# A Nanobody on a Helical Face of the Chaperone FliS

## The target surface

The binder covered a face of the target built from helices and the loops that join them. Much of it was greasy, but charged and polar side chains were set among the aliphatic ones, so a good partner had to satisfy both. The target was the flagellar secretion chaperone FliS from Opitutaceae; FliS proteins hold flagellin subunits in the cell until they are exported. The binder was a nanobody, a single antibody domain that reads its target mainly through three loops, CDR1, CDR2 and CDR3.

Every structure here was modelled, and every verdict on binding came from a computed estimate, not a measurement.

Target sequence: MNHAHEFARIYQAQAVLTTNPGNLVLMLYDGATRFINQAIDADSESDETVRIQRMHTYIVKAQNILIELRANLDFNAGGDYARDLDRLYDYYIRRLMQANLQKSTEPLNEVIGLLGQLRSGWAEMLLKQSANEPVCSVA

Starting nanobody: QVQLVESGGGLVRTGGSLRLSCAASGSISGFSAFKWYRQAPGLQREWIATILKFEEPKYASSVEGRFTGSRENEETVYLYLNNLEPEDTAVYYCEVLILKTGESYWGQGTQVTVSS

This is the structural model for those sequences.
């Protein structure tokens, strides 16, 4: 069942229609995840030379997105939060490098899981920001 | 400060082609996304394309297959308009969103007119 991939594609199209920089971050997370998934899919190539080259290509593309995210952190406004993100992105880049050196998918699956958690936090934060109505207390 | 200038609009016959360009007049520091919009007389502005550095361009269904976006460099993007129809007549606008600052800039627009 590919409903999760279809939802991500639809959400990504909606994010492209907005000017909110937080939605651009979500698009970059989704792009990095997509490239990592393509690297995982490349592991099933029967031609070893093609497999190695495709894994390398997609891993590097994911790393380039993470490098761009780091370069665009605002440490003055973000303080310790921006420093935490920088350390997380650095970790993801290093794990992707290990996957590329080993031609192993285990570090790729790890980074997808971690990136998914980070994405979920950003998406939840953006949804709360878009809600302008007062929330009545239920208690 | 970033100023965007669209160019390449004009009058073209049905089935014709045009290349629009959008150029920033200042340096863009950091990651940016370019978007193309159009607005026909009496209608709301319509998103038509987004051009990102790391992915293939995305298009509205109304223009997919006929329009192609590309990025020349950090400050310049193109939109190739092919197989133009009278319904494509509009002012075409470019927007850039700069991730680091959250700032967005718009161009003045370029007129595209498609005659039968």
């Amino acid at each position: 069942m590919n409903h999760a991939h279809e939802f991500a594609r639809i959400y990504q199209a909606q994010a492209v229609l907005t000017t909110n920089p937080g939605n651009l971050v979500l698009m970059l997370y989704d792009g990095a995840t997509r490239f990592i998934n393509q690297a995982i899919d490349a592991d099933s190539e029967s031609d070893e030379t093609v497999r190695i080259q495709r894994m390398h290509t997609y891993i590097v593309k994911a790393q380039n997105i993470l490098i761009e995210l780091r370069a665009n952190l605002d440490f003055n406004a973000g303080g310790d939060y921006a420093r935490d993100l920088d350390r997380l992105y650095d970790y993801y880049i290093r794990r992707l490098m290990q996957a590329n050196l080993q031609k192993s998918t285990e570090p790729l699956n790890e980074v997808i899981g971690l990136l998914g958690q980070l994405r979920s936090g950003w998406a939840e934060m953006l949804l709360k920001q878009s809600a302008n109505e007062p929330v009545c207390s239920v208690a | 400060q970033v100023q965007l200038v669209e160019s390449g609009g004009g009058l073209v016959r049905t089935g014709g082609s045009l290349r629009l360009s959008c150029a920033a007049s200042g340096s863009i520091s950091g990651f940016s996304a370019f978007k193309w919009y159009r607005q026909a007389p009496g209608l709301q502005r319509e998103w038509i394309a987004t051009i990102l550095k790391f992915e293939e361009p995305k298009y509205a269904s109304s223009v997919e297959g006929r329009f192609t976006g590309s990025r020349e460099n950090e400050e310049t993007v193109y939109l190739y308009l092919n197989n133009l129809e009278p319904e494509d007549t509009a002012v075409y606008y470019c927007e850039v969103l700069i991730l680091k600052t959250g700032e967005s800039y718009w161009g003045q627009g370029t007129q595209v007119t498609v005659s039968s």

Residues in both chains are numbered sequentially along the sequences shown.

In the starting model, the target's Leu24, Met27 and Leu28 formed an aliphatic patch, with Pro21 beside it. Arg34 brought positive charge, Glu68 negative charge, and Asn72 a polar group. The binder met this surface with Phe31, Ala33 and Lys35 from CDR1, Leu52, Phe54, Glu55 and Lys58 from CDR2, and Leu97, Leu99 and Lys100 from CDR3. This design was the first reference.

## CDR1 and CDR3 around Leu24 and Asn72

The first mutant carried F31Y, in CDR1. It outperformed the reference in silico and replaced it. Phe31 had packed against the target's Leu24, Leu28 and Glu68, while its backbone hydrogen-bonded to Asn72. Tyr31 kept all of this, and its backbone also bonded to Glu68. The added hydroxyl probably suited a site where polar groups border aliphatic ones.

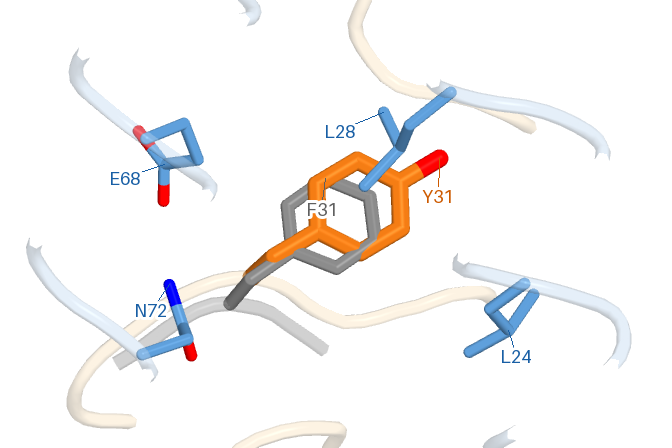
F31Y in the binder, with the old side chain in gray, the new one in orange and the target's Leu24, Leu28, Glu68 and Asn72 in blue. These views use one predicted model apiece and draw its polar contacts as dashes; the text counts only contacts that most of the models share.

The next mutant tested K100R, in CDR3. It was predicted to bind worse, so the reference stayed. Lys100 had only grazed the target's Ala71 and Asn72; the Arg100 side chain packed on Asn72 and hydrogen-bonded to the backbone of Ala71. Elsewhere, binder residues Lys35, Phe54 and Leu97 each lost a contact, and Lys58 came close to the target's like-charged Arg34. Those changes may have outweighed the local gain.

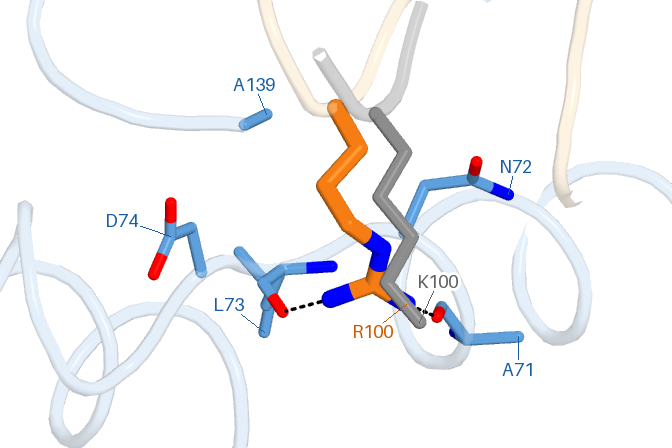
K100R in the binder, near the target's Ala71, Asn72, Leu73, Asp74 and Ala139.

In another mutant, L97F enlarged a CDR3 side chain. It underperformed the reference by a wide margin in silico and was dropped. Leu97 had touched the target's Thr19, Asn20, Pro21 and Leu24, whereas Phe97 kept only Pro21 and Leu24. The binder's Trp47 gained Leu17, but Lys35 lost Thr18. The larger ring was possibly too bulky for this spot.

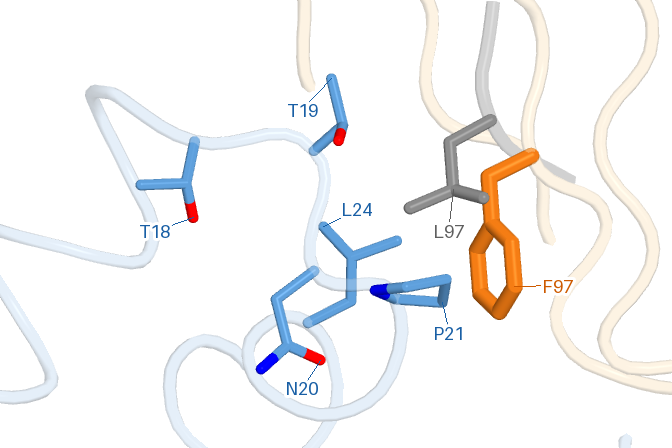
L97F in the binder, near the target's Thr18, Thr19, Asn20, Pro21 and Leu24.

Y31E then put a negative charge at the CDR1 position. This mutant was predicted to bind far worse, and the reference was kept. Tyr31 had rested on Leu24, Leu28 and Glu68 of the target, but the model with Glu31 was too uncertain to yield contacts for comparison. Repulsion between Glu31 and the target's Glu68 is a likely contributor.

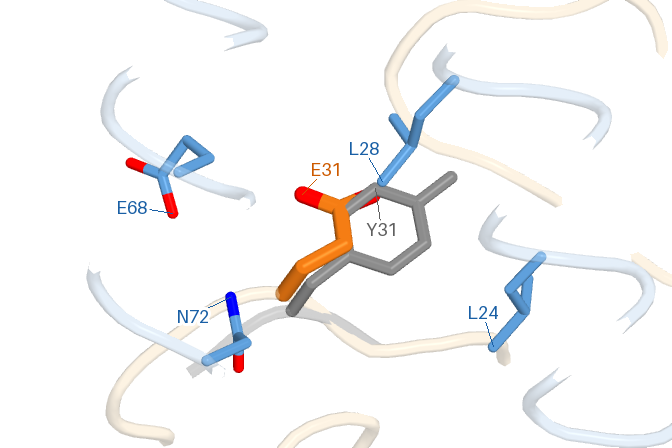
Y31E in the binder, near the target's Leu24, Leu28, Glu68 and Asn72.

The L97N mutant returned to CDR3 with a polar side chain. It outperformed the reference in silico and took its place. Asn97 kept Leu24 but gave up Thr19, Asn20 and Pro21. The modelled binder also shifted: Glu55 gained the target's Phe35, Ala33 lost Leu24, Lys35 lost Thr18, and Lys58 again lay near Arg34. On balance, the contacts do not explain the improvement.

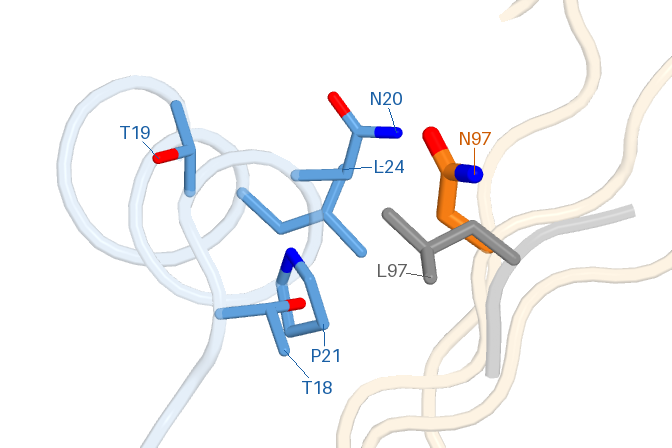
L97N in the binder, near the target's Thr18, Thr19, Asn20, Pro21 and Leu24.

## CDR2 and the outer part of CDR3

The following mutant combined F54T, in CDR2, with K100R, in CDR3. The pair was predicted to bind better and became the reference. Phe54 had packed on the target's Leu28, Asn64, Ile65 and Glu68; Thr54 kept only Ile65. Arg100 packed on Asn72 and Asp74, and its side chain hydrogen-bonded to the backbone of Leu73. The binder shifted again, with Ala33 regaining Leu24 and Leu99 exchanging Val25 for Leu28. Arginine's positive charge near Asp74 may have helped, but the two mutations cannot be credited separately.

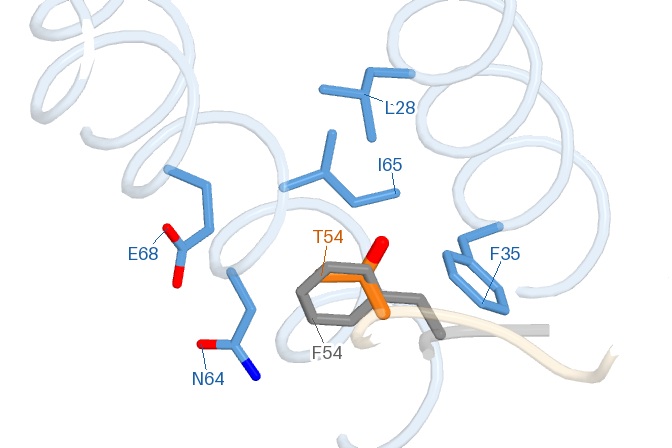
F54T in the binder, near the target's Leu28, Phe35, Asn64, Ile65 and Glu68.

Y31I placed a branched aliphatic side chain in CDR1. The mutant underperformed in silico by a large margin, leaving the reference in place. Tyr31 had packed on Leu24, Leu28 and Glu68 of the target, with a backbone hydrogen bond to Asn72. With Ile31, the model gave no interface reliable enough to read. Losing both the aromatic ring and the hydroxyl is a plausible cause.

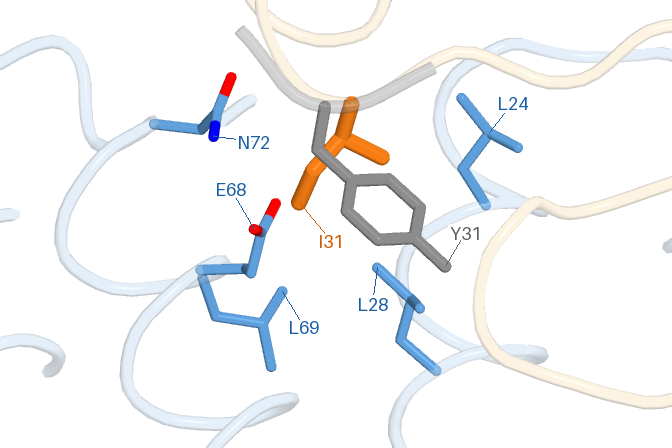
Y31I in the binder, near the target's Leu24, Leu28, Glu68, Leu69 and Asn72.

G102Y added a large aromatic side chain late in CDR3. This mutant was predicted to bind worse and was not carried forward. Gly102 had made no lasting contact, while Tyr102 packed on the target's Pro21 and Trp122. At the same time the binder's Leu99 lost Leu28. The new bulk may have disturbed that neighboring contact.

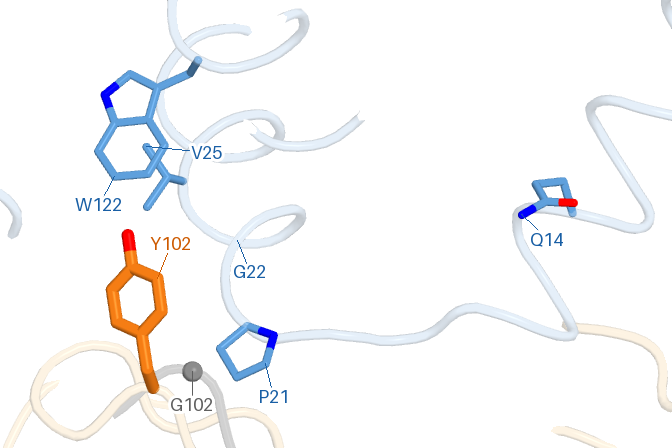
G102Y in the binder, near the target's Gln14, Pro21, Gly22, Val25 and Trp122.

K58S removed a positive charge from CDR2. The mutant outperformed the reference in silico and was adopted as the new one. Lys58 had sat near the target's Arg34, which carries the same charge; Ser58 made no lasting contact at all. The gain therefore probably came from relieving repulsion rather than from a new attraction.

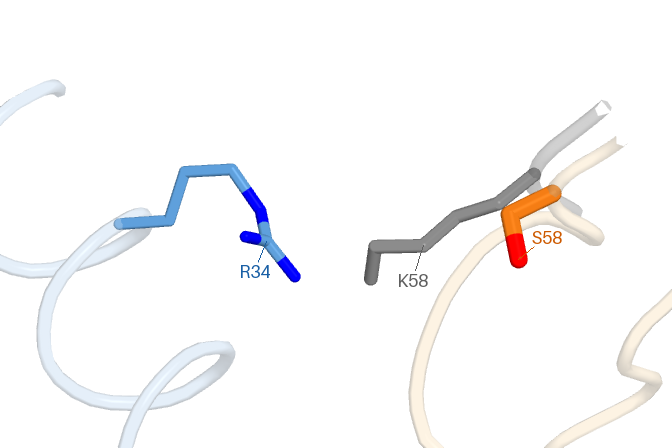
K58S in the binder, near the target's Arg34.

I98V and R100Y were made together in CDR3. The double mutant was predicted to bind worse, and the reference stood. Val98, like Ile98, only brushed the target's Leu24. Arg100 had packed on Asn72 and paired its charge with Asp74. Tyr100 instead packed on Val25, Leu69, Asn72, Leu73, Trp122 and Ala139, and its side chain hydrogen-bonded to Tyr89 and to the backbone of Leu69. Elsewhere, the binder's Lys53 gained a salt bridge with Glu68, and Leu99 gained Val25. Losing the charge pair with Asp74 may have cost more than these contacts returned, though the two mutations were not separated.

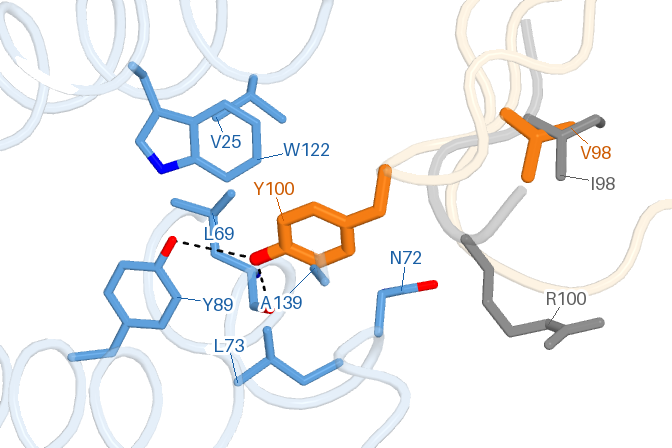
R100Y and I98V in the binder, with the old binder laid onto the new pose, near the target's Val25, Leu69, Asn72, Leu73, Tyr89, Trp122 and Ala139.

## The CDR1 center and its neighbors

Y31L tried a flexible aliphatic side chain in CDR1. The mutant underperformed the reference in silico and was set aside. Leu31 still packed on the target's Leu28 and Glu68, and its backbone still bonded to Asn72, but contact with Leu24 was gone. The binder's Leu52 moved from Met27 to Leu24. Without a ring or hydroxyl, leucine probably matched this mixed site less well.

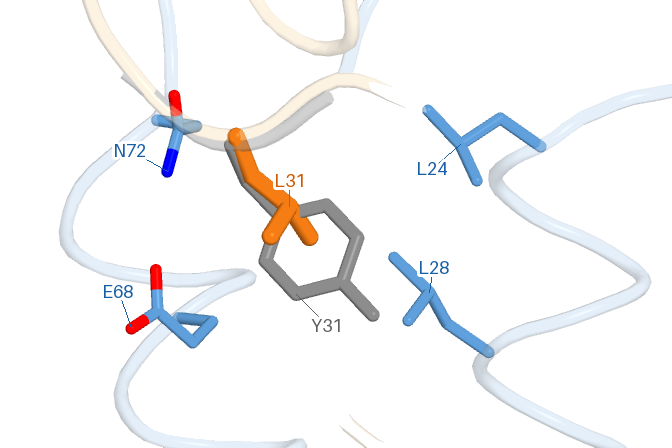
Y31L in the binder, near the target's Leu24, Leu28, Glu68 and Asn72.

The next mutant joined A33I, in CDR1, to E55D, in CDR2. It was predicted to bind far worse, so the reference was retained. Ala33 had packed on the target's Leu24, and Glu55 had formed a salt bridge with Arg34 while touching Phe35. Neither new residue was placed reliably in the model. Isoleucine's extra bulk or aspartate's shorter reach might be responsible; the pair leaves that open.

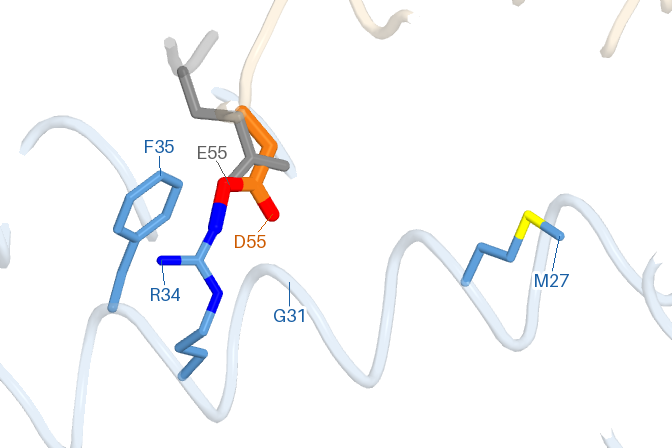
E55D in the binder, near the target's Met27, Gly31, Arg34 and Phe35.

R100P replaced the charged CDR3 side chain with a compact, uncharged one. This mutant underperformed in silico by a wide margin, and the reference remained. Arg100 had packed on Asn72 and formed a salt bridge with Asp74 of the target. Pro100 still touched Asp74, but could not pair with its charge, which probably contributed to the loss.

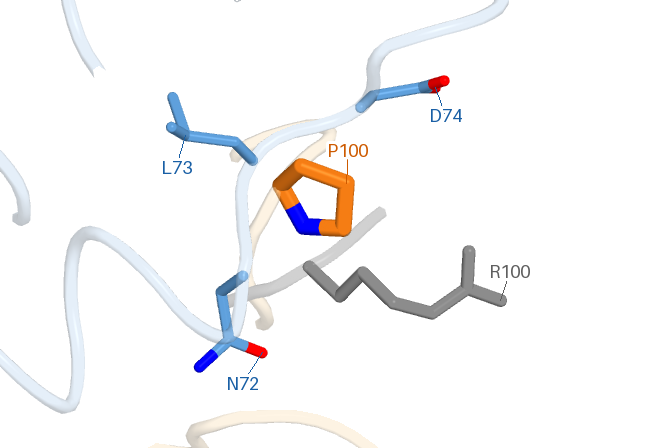
R100P in the binder, near the target's Asn72, Leu73 and Asp74.

Y31W brought a larger aromatic system to CDR1. The mutant was predicted to bind far worse and was discarded. Trp31 still packed on the target's Leu24, Leu28 and Glu68, but the backbone bond to Asn72 disappeared. The binder shifted, costing Ala33 its contact with Leu24 and Lys35 its contacts with Gly22 and Met27. Tryptophan's size may have forced that movement.

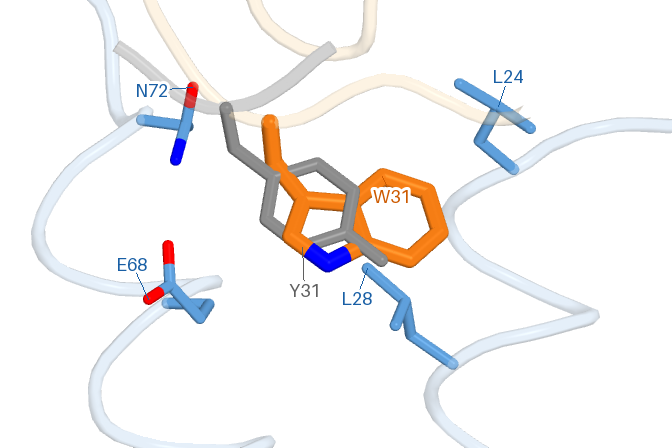
Y31W in the binder, near the target's Leu24, Leu28, Glu68 and Asn72.

Y31H offered a smaller, more polar ring. It underperformed the reference in silico, which was left unchanged. The His31 side chain hydrogen-bonded to the target's Glu68 and packed on it, and the backbone bond to Asn72 survived. Contacts with Leu24 and Leu28 were lost, as was the one between the binder's Leu52 and Met27. The smaller ring probably served the aliphatic patch less well.

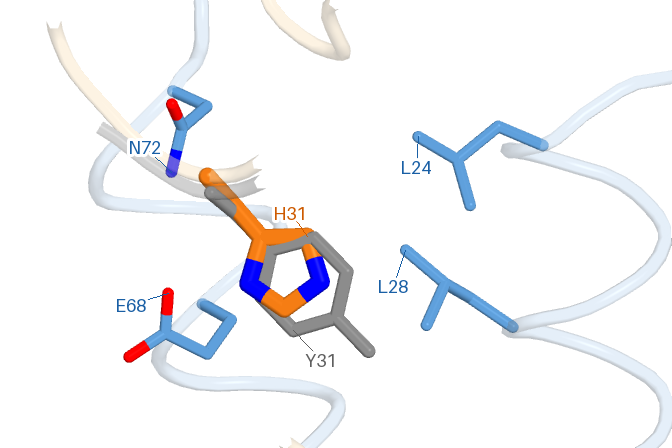
Y31H in the binder, near the target's Leu24, Leu28, Glu68 and Asn72.

Another double mutant paired Y31M, in CDR1, with T50M, in CDR2. It was predicted to bind worse and did not replace the reference. Met31 lost the target's Leu24 but kept Leu28, Glu68 and the backbone bond to Asn72. Met50 added Pro21 to the Met27 contact made by Thr50. As the binder shifted, Lys53 packed on Glu68 and formed a salt bridge with it, while Leu52 lost Met27. Methionine's lack of a ring may have hurt at position 31, but the separate effects are unknown.

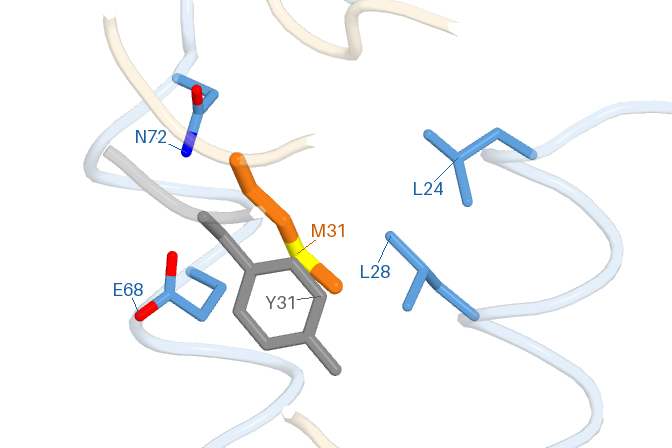
Y31M in the binder, near the target's Leu24, Leu28, Glu68 and Asn72.

## The final design

The best design overall was the K58S mutant, which also carried F31Y, L97N, F54T and K100R. It was predicted to bind far better than the starting nanobody.

Final nanobody: QVQLVESGGGLVRTGGSLRLSCAASGSISGYSAFKWYRQAPGLQREWIATILKTEEPSYASSVEGRFTGSRENEETVYLYLNNLEPEDTAVYYCEVNILRTGESYWGQGTQVTVSS

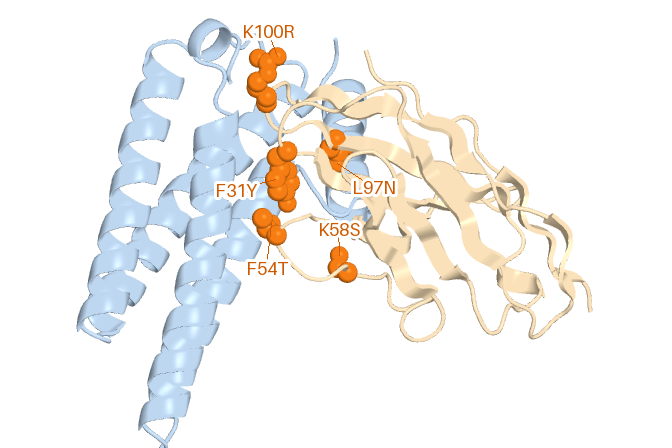
The whole final complex, with the target in pale blue, the binder in pale orange and the side chains that differ from the start as orange spheres.

## What this surface wants from a binder

The predictions favor tyrosine at binder position 31, where an aromatic ring and a hydroxyl meet the target's Leu24, Leu28 and Glu68. Phenylalanine was the closest relative tested, and still fell short. Acidic, aliphatic, larger aromatic and imidazole side chains all did worse, although methionine was tried only alongside T50M.

At position 97, modest size and polarity are favored: asparagine surpassed leucine, and phenylalanine was much poorer. At position 100, arginine is favored in the final setting, where it pairs with the target's Asp74. That preference depends on context, since K100R alone did worse in an earlier reference. Proline was poor there, as was tyrosine when combined with I98V. Threonine at position 54 is a tentative choice, because it arrived together with Arg100.

Near the target's Arg34, the predictions favor keeping Glu55 and avoiding a positive charge at position 58. Small Ala33 also looks worth keeping, though A33I and E55D were tested only as a pair. Glycine is preferred over tyrosine at position 102. Leu52 and Leu99, never mutated here, supply aliphatic contacts to Met27 and to Leu24 and Leu28 in the final model.

The broader lesson is that more contacts did not reliably mean better predicted binding. This surface favors fitted size, a polar edge beside the aliphatic patch, and charges placed opposite their partners.